# Shaping a nanobody for a RovC-like DNA-binding domain

A tyrosine sits in a helix near the end of the target chain, about one turn ahead of a pair of leucines. That chain comes from an alphaproteobacterial T6SS transcription factor with a RovC-like DNA-binding domain.

Target sequence: MEDGHMAKLDPEIADEVSWADEITSYDEDHFITYLRLLDAEAEGADWREVARIVLHRDSDAEPDRARRCWEAHMKRARWMTEHGYRHLLNAARDD

Starting nanobody: QVQLVESGGGSVQAGGSLRLSCAASGVIDFIFLMGWFRQAPGKQREFVAAIFSTYTPSYYADSVKGRFTITRDNAKNTMYLQMDSLKPEDTAVYYCNAIRVGDGGSLEHYWGQGTQVTVSS

Folding the sequences together gives this model.
């Protein structure tokens, strides 16, 4: 078992995602978050449940905060499938 | 650790078809992305196609769009590349690649040993 990396399977979630046209350090810590969001969307999951379970935002108590958090991360996750893959594949090519 | 084994390569006349397979085994949870690269003699390895999952769109190099189709069968942990309308310039060793998200969120990159595709005019 390497050092403490198990914590990044359930990383701390920011309310917003700083946008860049390249993969950020936040993205590197949240690839599994993005994968879970994309899988939930494909299954038709309710965004309120997704925000609670995946993003740890109480969509009943703080619906506006939870909605913004969900939207920010969904937008970033979709960018990963549409544009970010080239950065990941270029890194693999250098190996 | 992930092991990738390509198969399906061979020789074919221009205009023909081949289907490549890439079987993944080992610690295959959280494979985020799979793809195909190719390398012709004396040239740099180049991107061919990639797929995130059965639920997301696939991506292709411009030189193969409309002729190649990548698919992924997660139940069999296998990725496929259907290559139609093959041209001599498609001649290369084709490599399977996988990117796995490790426990700490780090990207782990894995390569197969390659399978030869030869297209004669």
């Amino acid at each position: 078992m390497e050092d403490g990396h198990m914590a990044k399977l359930d990383p701390e979630i920011a309310d917003e995602v700083s946008w860049a046209d390249e993969i950020t350090s936040y993205d590197e810590d949240h690839f599994i978050t993005y994968l879970r969001l994309l899988d939930a969307e494909a299954e038709g999951a309710d965004w309120r449940e997704v925000a609670r379970i995946v993003l740890h935002r109480d969509s009943d108590a703080e619906p506006d905060r939870a909605r913004r958090c969900w939207e920010a991360h969904m937008k970033r996750a979709r960018w990963m499938t549409e544009h970010g893959y080239r950065h990941l594949l270029n890194a693999a090519r250098d190996d | 650790q992930v092991q990738l084994v390509e198969s399906g390569g061979g020789s074919v006349q221009a205009g023909g078809s081949l289907r490549l397979s890439c079987a993944a085994s080992g610690v295959i949870d959280f494979i985020f992305l799979m793809g195909w690269f190719r390398q012709a003699p004396g040239k740099q390895r180049e991107f061919v196609a990639a797929i995130f999952s059965t639920y997301t769109p696939s991506y292709y190099a411009d030189s193969v769009k409309g002729r190649f189709t990548i698919t992924r069968d997660n139940a069999k942990n296998t990725m496929y590349l259907q290559m139609d309308s093959l041209k001599p310039e498609d001649t290369a060793v084709y490599y399977c690649n996988a990117i796995r998200v490790g426990d700490g969120g780090s990207l782990e990159h894995y390569w197969g040993q390659g399978t030869q595709v030869t297209v004669s005019s």

All structures and outcomes here are computed predictions, not measurements. Nanobody residues are numbered sequentially, without an antibody numbering scheme. Each round changes the working design, meaning the best so far. The starting nanobody has no reliably modelled placement on the target.

## 1. What follows from F to L at position 52 and Y to D at position 59?

The pair is predicted to be neutral and is not kept. Removing these CDR2 rings leaves the nanobody's placement just as uncertain.

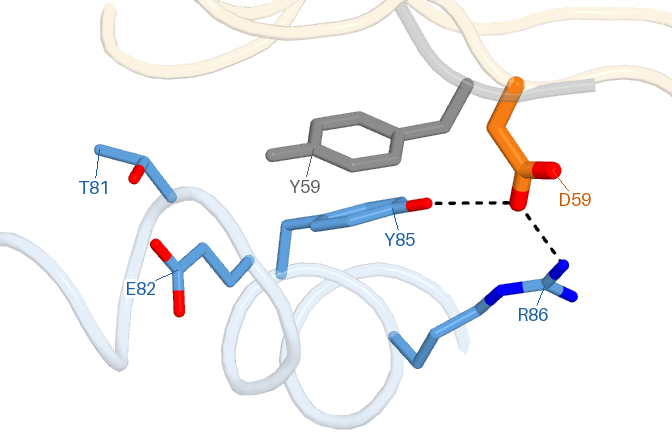
Y to D at position 59 near target T81, E82 and Y85, with the old side chain gray, the new one orange and the target blue. Only one of the repeated predictions is pictured each time, with dashes for its possible hydrogen bonds; the discussion ignores those that don't recur across predictions.

## 2. How does D to V at position 103 fare?

Predicted binding is about the same. CDR3 trades a negative charge for a hydrophobic branch without finding a dependable placement, so D103 stays.

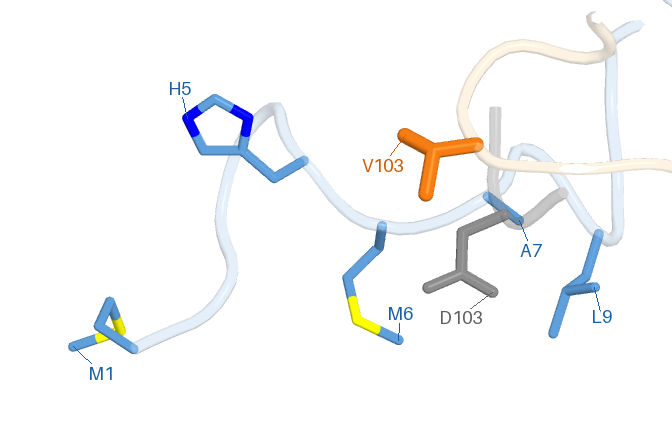
D to V at position 103, near target H5, M6 and L9.

## 3. What about F to W at position 52 with H to V at position 109?

Together they are computed to be neutral, and neither is carried forward. A larger CDR2 ring and a smaller CDR3 side chain still yield no trustworthy contacts.

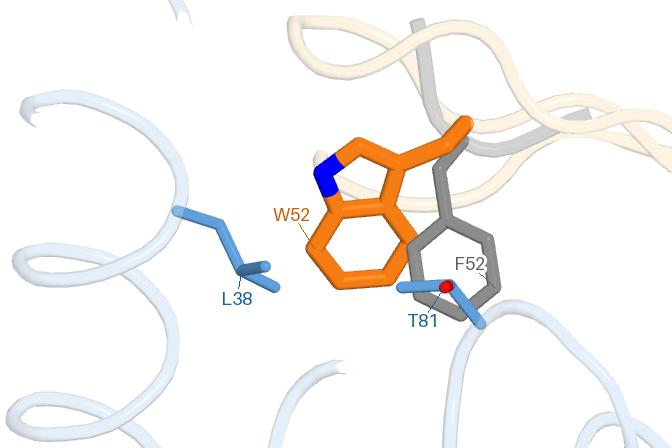
F to W at position 52, overlaid near target L38 and T81.

## 4. What does L to I at position 33 do?

No real gain or loss is predicted, and L33 remains. This CDR1 change only moves a hydrophobic branch, and the placement stays unresolved.

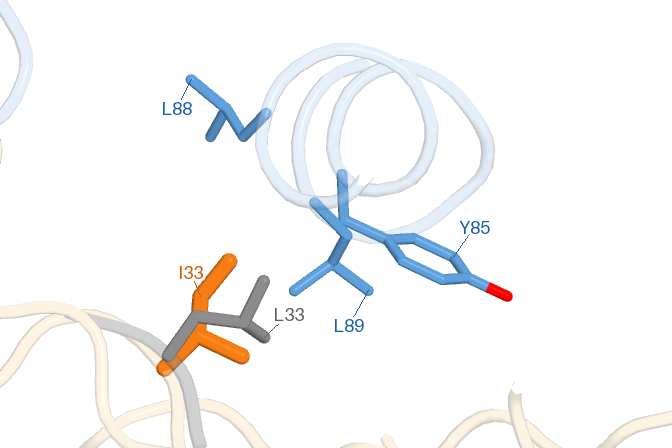
L to I at position 33, near target Y85, L88 and L89.

## 5. How do F to S at position 52 and H to I at position 109 compare?

This variant is expected to be a weaker binder and is dropped. Both it and the working design are placed too uncertainly for contacts to explain why.

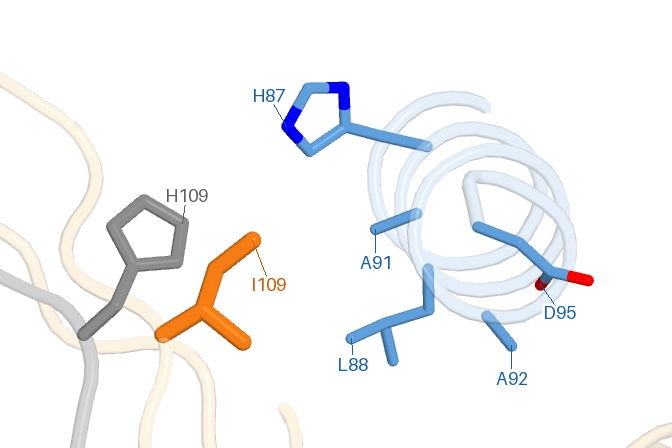
H to I at position 109, near target L88, A91 and A92.

## 6. What comes of G to P at position 104?

The change is predicted to be neutral and is set aside. Proline restricts the CDR3 backbone, but no clear binding mode emerges.

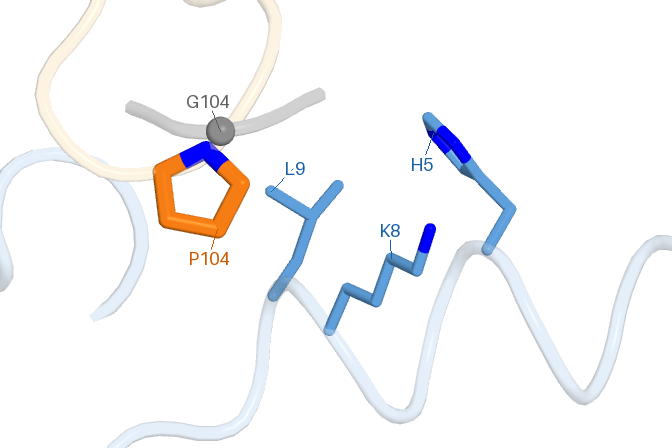
G to P at position 104, near target H5, K8 and L9.

## 7. What happens with I to Q at position 99 and L to R at position 107?

The pair is a predicted gain and enters the working design. The nanobody now has a credible placement. In CDR3, Q99 hydrogen-bonds to the backbone of target L88, while R107 forms a salt bridge with target E28 and lies against F31 and L88.

Arginine plausibly suits this spot because its long stem covers hydrophobic surface while its tip reaches an acid. The two changes share the credit.

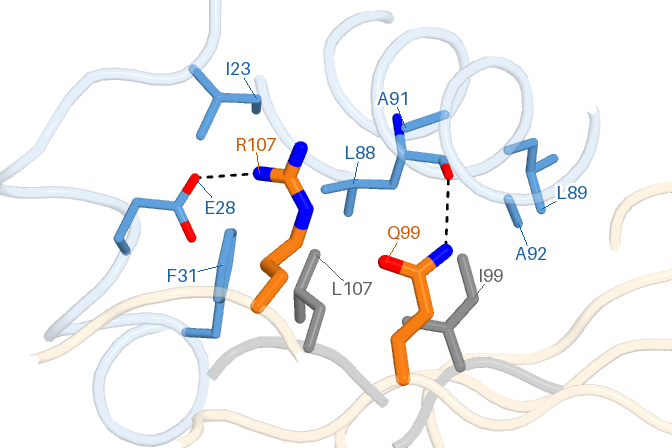
I to Q at position 99 and L to R at position 107, near target E28, F31 and L88.

## 8. Where does F to W at position 32 lead?

It is computed to be unfavorable, so F32 stays in CDR1. Phenylalanine rests against target F31, L35 and L88. Tryptophan keeps the first two and reaches Y34 and M80, but leaves L88, as does the binder's F52. The bulkier ring may disturb packing around that leucine.

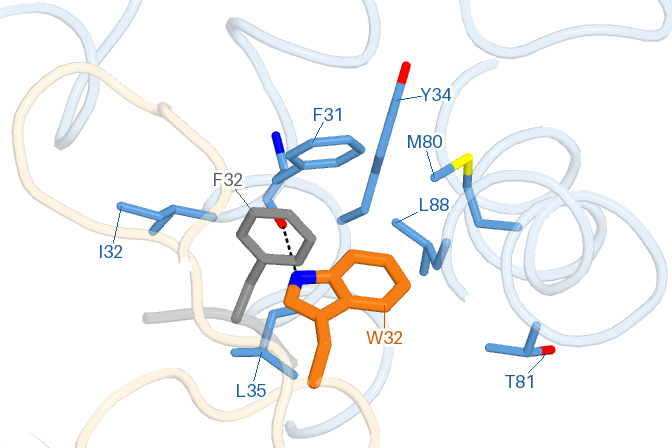
F to W at position 32, near target F31, Y34, L35 and M80.

## 9. What about G to S at position 104 with R to I at position 107?

The result is a large predicted loss, and both are discarded. The placement becomes uncertain again. G104 has no consistent contact to lose, whereas isoleucine cannot replace R107's salt bridge to target E28. That is the likelier cause, though this pair cannot prove it.

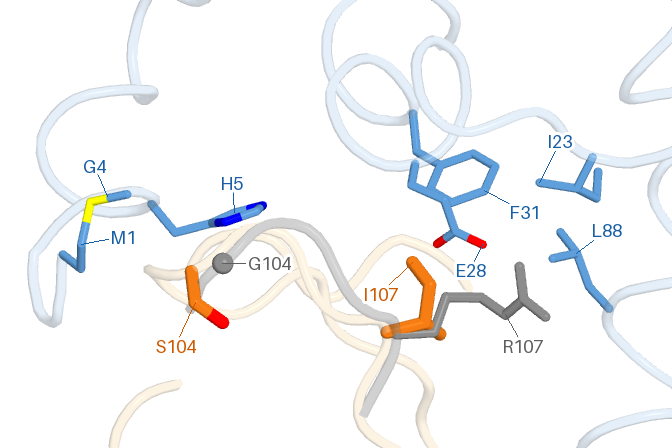
G to S at position 104 and R to I at position 107, overlaid near target H5, E28 and F31.

## 10. How does L to K at position 33 turn out?

The variant is predicted to bind far more weakly and is not kept. L33 sits against target L88, and with lysine the model no longer settles on a placement. Burying a charge beside that leucine is probably costly.

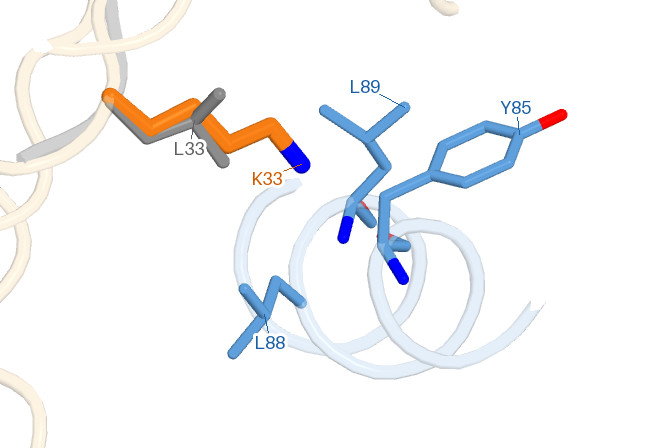
L to K at position 33, overlaid near target Y85, L88 and L89.

## 11. What does S to E at position 53 bring?

It is predicted to be deleterious, so S53 remains in CDR2. Serine grazes target D39, while glutamate only brushes L35. Repulsion from D39 could contribute, but such light contacts explain little.

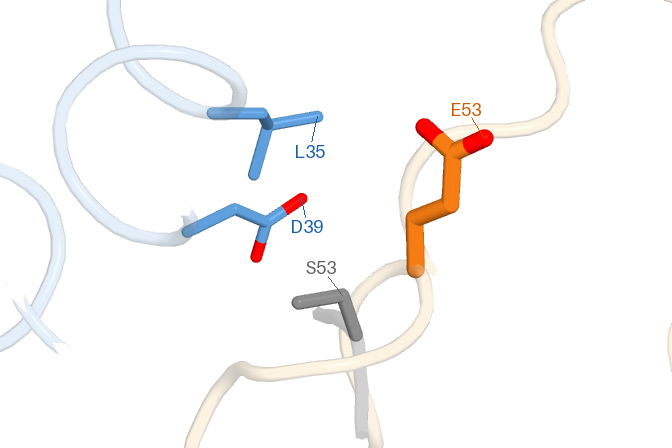
S to E at position 53, near target L35 and D39.

## 12. What follows from G to V at position 104?

This is a large predicted gain, and the working design takes it. Glycine has no lasting contact, and valine merely skims target D29. Elsewhere, the binder's G105 backbone gains a hydrogen bond to target D29, its T54 gains one to D39, and its F30 meets K8. Valine may act indirectly, by favoring a CDR3 shape that seats the whole nanobody better.

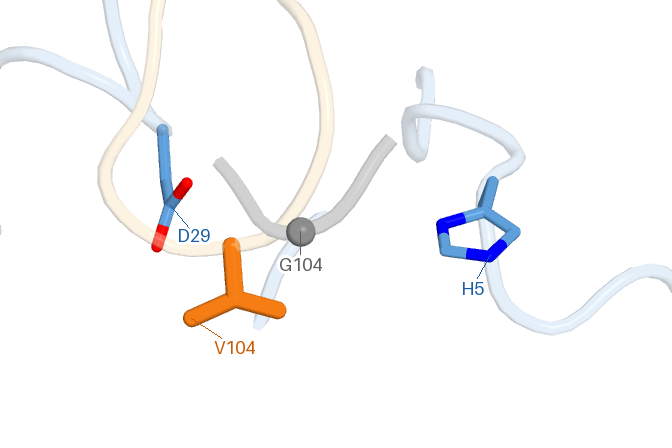
G to V at position 104, near target H5 and D29.

## 13. How do F to W at position 52 and Y to I at position 55 fare?

Together they are predicted to be beneficial, and both are carried forward. W52 keeps phenylalanine's contacts with target L35, T81, Y85 and L88 and adds M80. I55 only lightly meets target D39, giving up Y55's backbone hydrogen bond to it and its packing against A42.

The broader ring may fill this largely hydrophobic patch better, but its effect is not isolated. In round 3 it appears with another partner, before any firm placement exists.

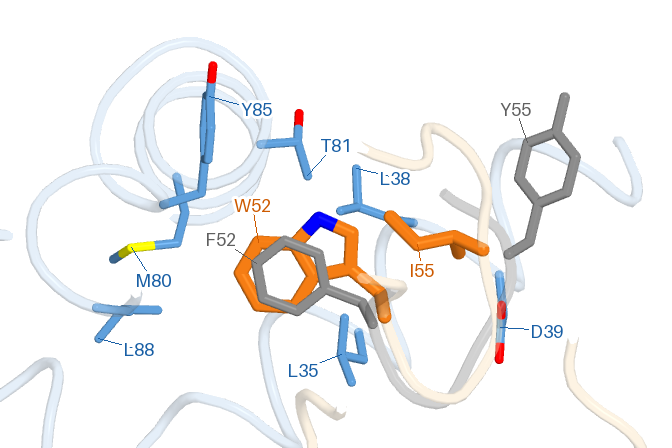
F to W at position 52 and Y to I at position 55, near target L35, D39, M80 and Y85.

## 14. What comes of L to Q at position 33 with Y to N at position 59?

The pair is computed to be strongly unfavorable and is dropped. Q33 still meets target L88 and adds a hydrogen bond to the G84 backbone. N59 retains tyrosine's contacts with target Y85 and the T81 backbone, adding a bond to the E82 backbone.

However, the nanobody shifts, and its framework R45 loses backbone bonds to target A92 and R93. New local bonds apparently do not make up for the altered seating.

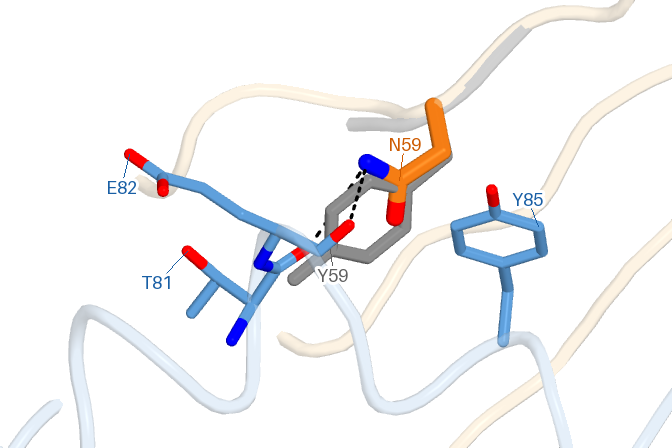
Y to N at position 59, overlaid near target T81, E82 and Y85.

## 15. What happens with S to L at position 53 and P to E at position 57?

A weaker binder is expected, and neither change stays. In CDR2, S53 and P57 lightly touch target L35 and T81 respectively, while their replacements hold no regular contact. The nanobody moves, and its F32 leaves target F31. The original residues may help shape the loop.

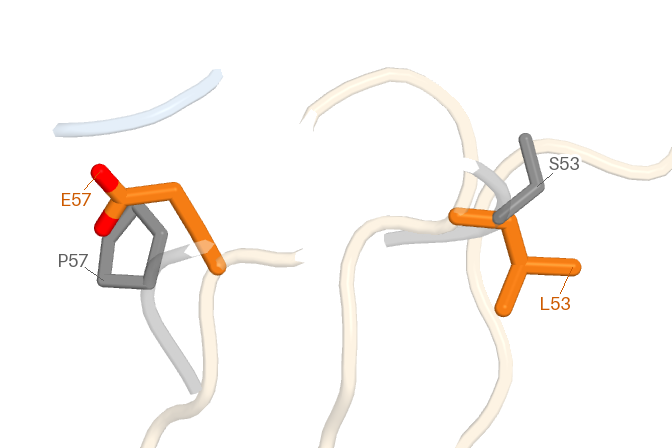
S to L at position 53 and P to E at position 57, overlaid with no target residue close enough to draw.

## 16. What does Y to Q at position 59 do?

Predicted binding is far weaker, so Y59 stays. Like tyrosine, glutamine bonds to the target's T81 backbone and contacts Y85, yet the binder's R45 loses backbone bonds to target A92 and D95. As round 14 also suggests, a flat ring against Y85 may brace the nanobody in a way an amide cannot.

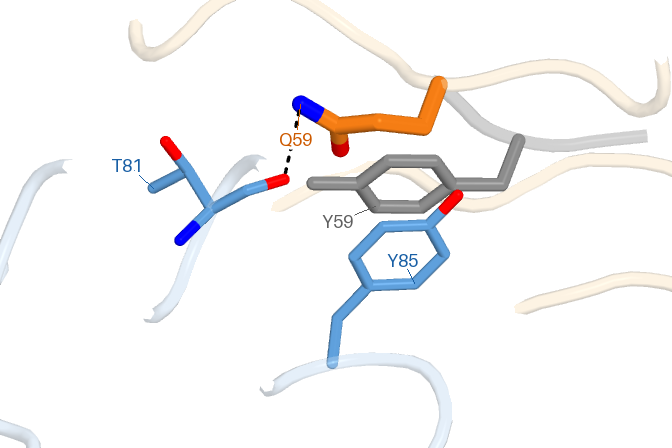
Y to Q at position 59, near target T81 and Y85.

## 17. How does F to G at position 30 turn out?

The change is computed to be favorable and joins the working design. In CDR1, F30 lies against target L9, whereas glycine only grazes L9 and I32. The binder's T54 also loses packing against target D39. These contacts do not explain the gain, though glycine might relieve loop strain.

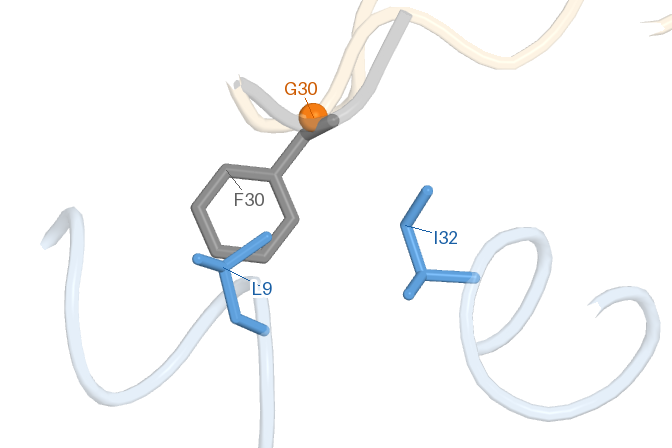
F to G at position 30, near target L9 and I32.

## 18. What about F to E at position 32 with G to R at position 105?

A large loss is predicted, and both are left out. Beforehand, the binder's F32 rests on target F31 and its G105 backbone bonds to target D29. Afterwards, no placement is reliable. A charge on hydrophobic surface or a bulky replacement for glycine could each be responsible.

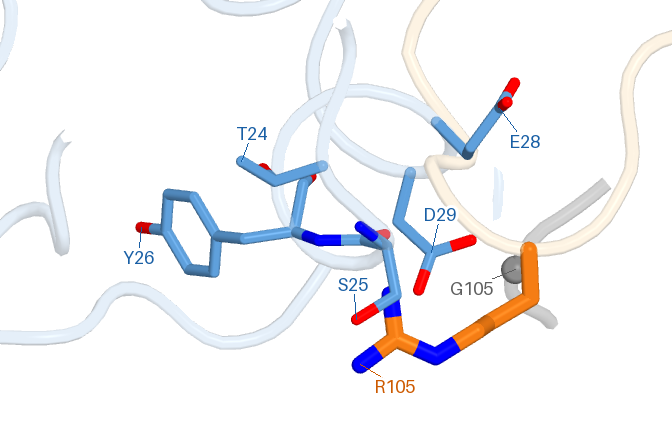
G to R at position 105, overlaid near target S25, E28 and D29.

## What this target wants from a binder

The best design comes from round 17 and carries G30, W52, I55, Q99, V104 and R107. Its interface is confidently modelled, and it is predicted to bind far more tightly than the start.

Final sequence: QVQLVESGGGSVQAGGSLRLSCAASGVIDGIFLMGWFRQAPGKQREFVAAIWSTITPSYYADSVKGRFTITRDNAKNTMYLQMDSLKPEDTAVYYCNAQRVGDVGSREHYWGQGTQVTVSS

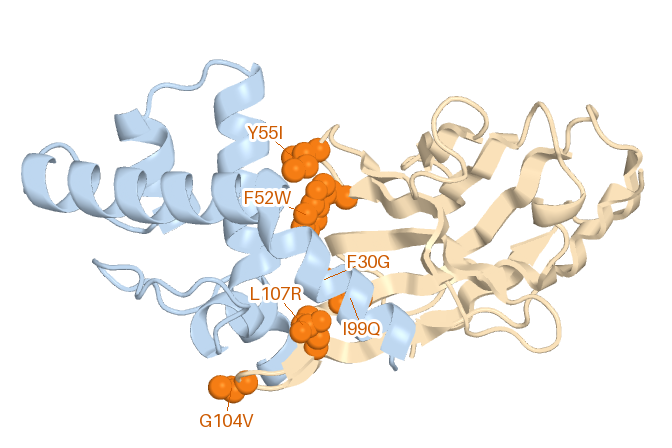
The final complex, with the target pale blue, the binder pale orange and the side chains that differ from the start as orange spheres.

The predictions favor a hydrophobic center covering target F31, L35, M80, Y85, L88 and L89. The binder supplies phenylalanine at 32, leucine at 33, tryptophan at 52 and tyrosine at 59, with framework F47 against target L89.

Polar partners surround this center. Binder R107 pairs with target E28, E108 with K8 and T54 with D39. Binder Q99 and R45 bond to the target's backbone, and the G105 backbone bonds to target D29. Valine at 104 and glycine at 30 are favored too, possibly for loop shape.

The predictions argue against extra bulk at binder position 32, a charge at 33, glutamate at 53 and an amide in place of Y59. Less certainly, since the evidence comes from paired changes, they also discourage giving up R107 or G105.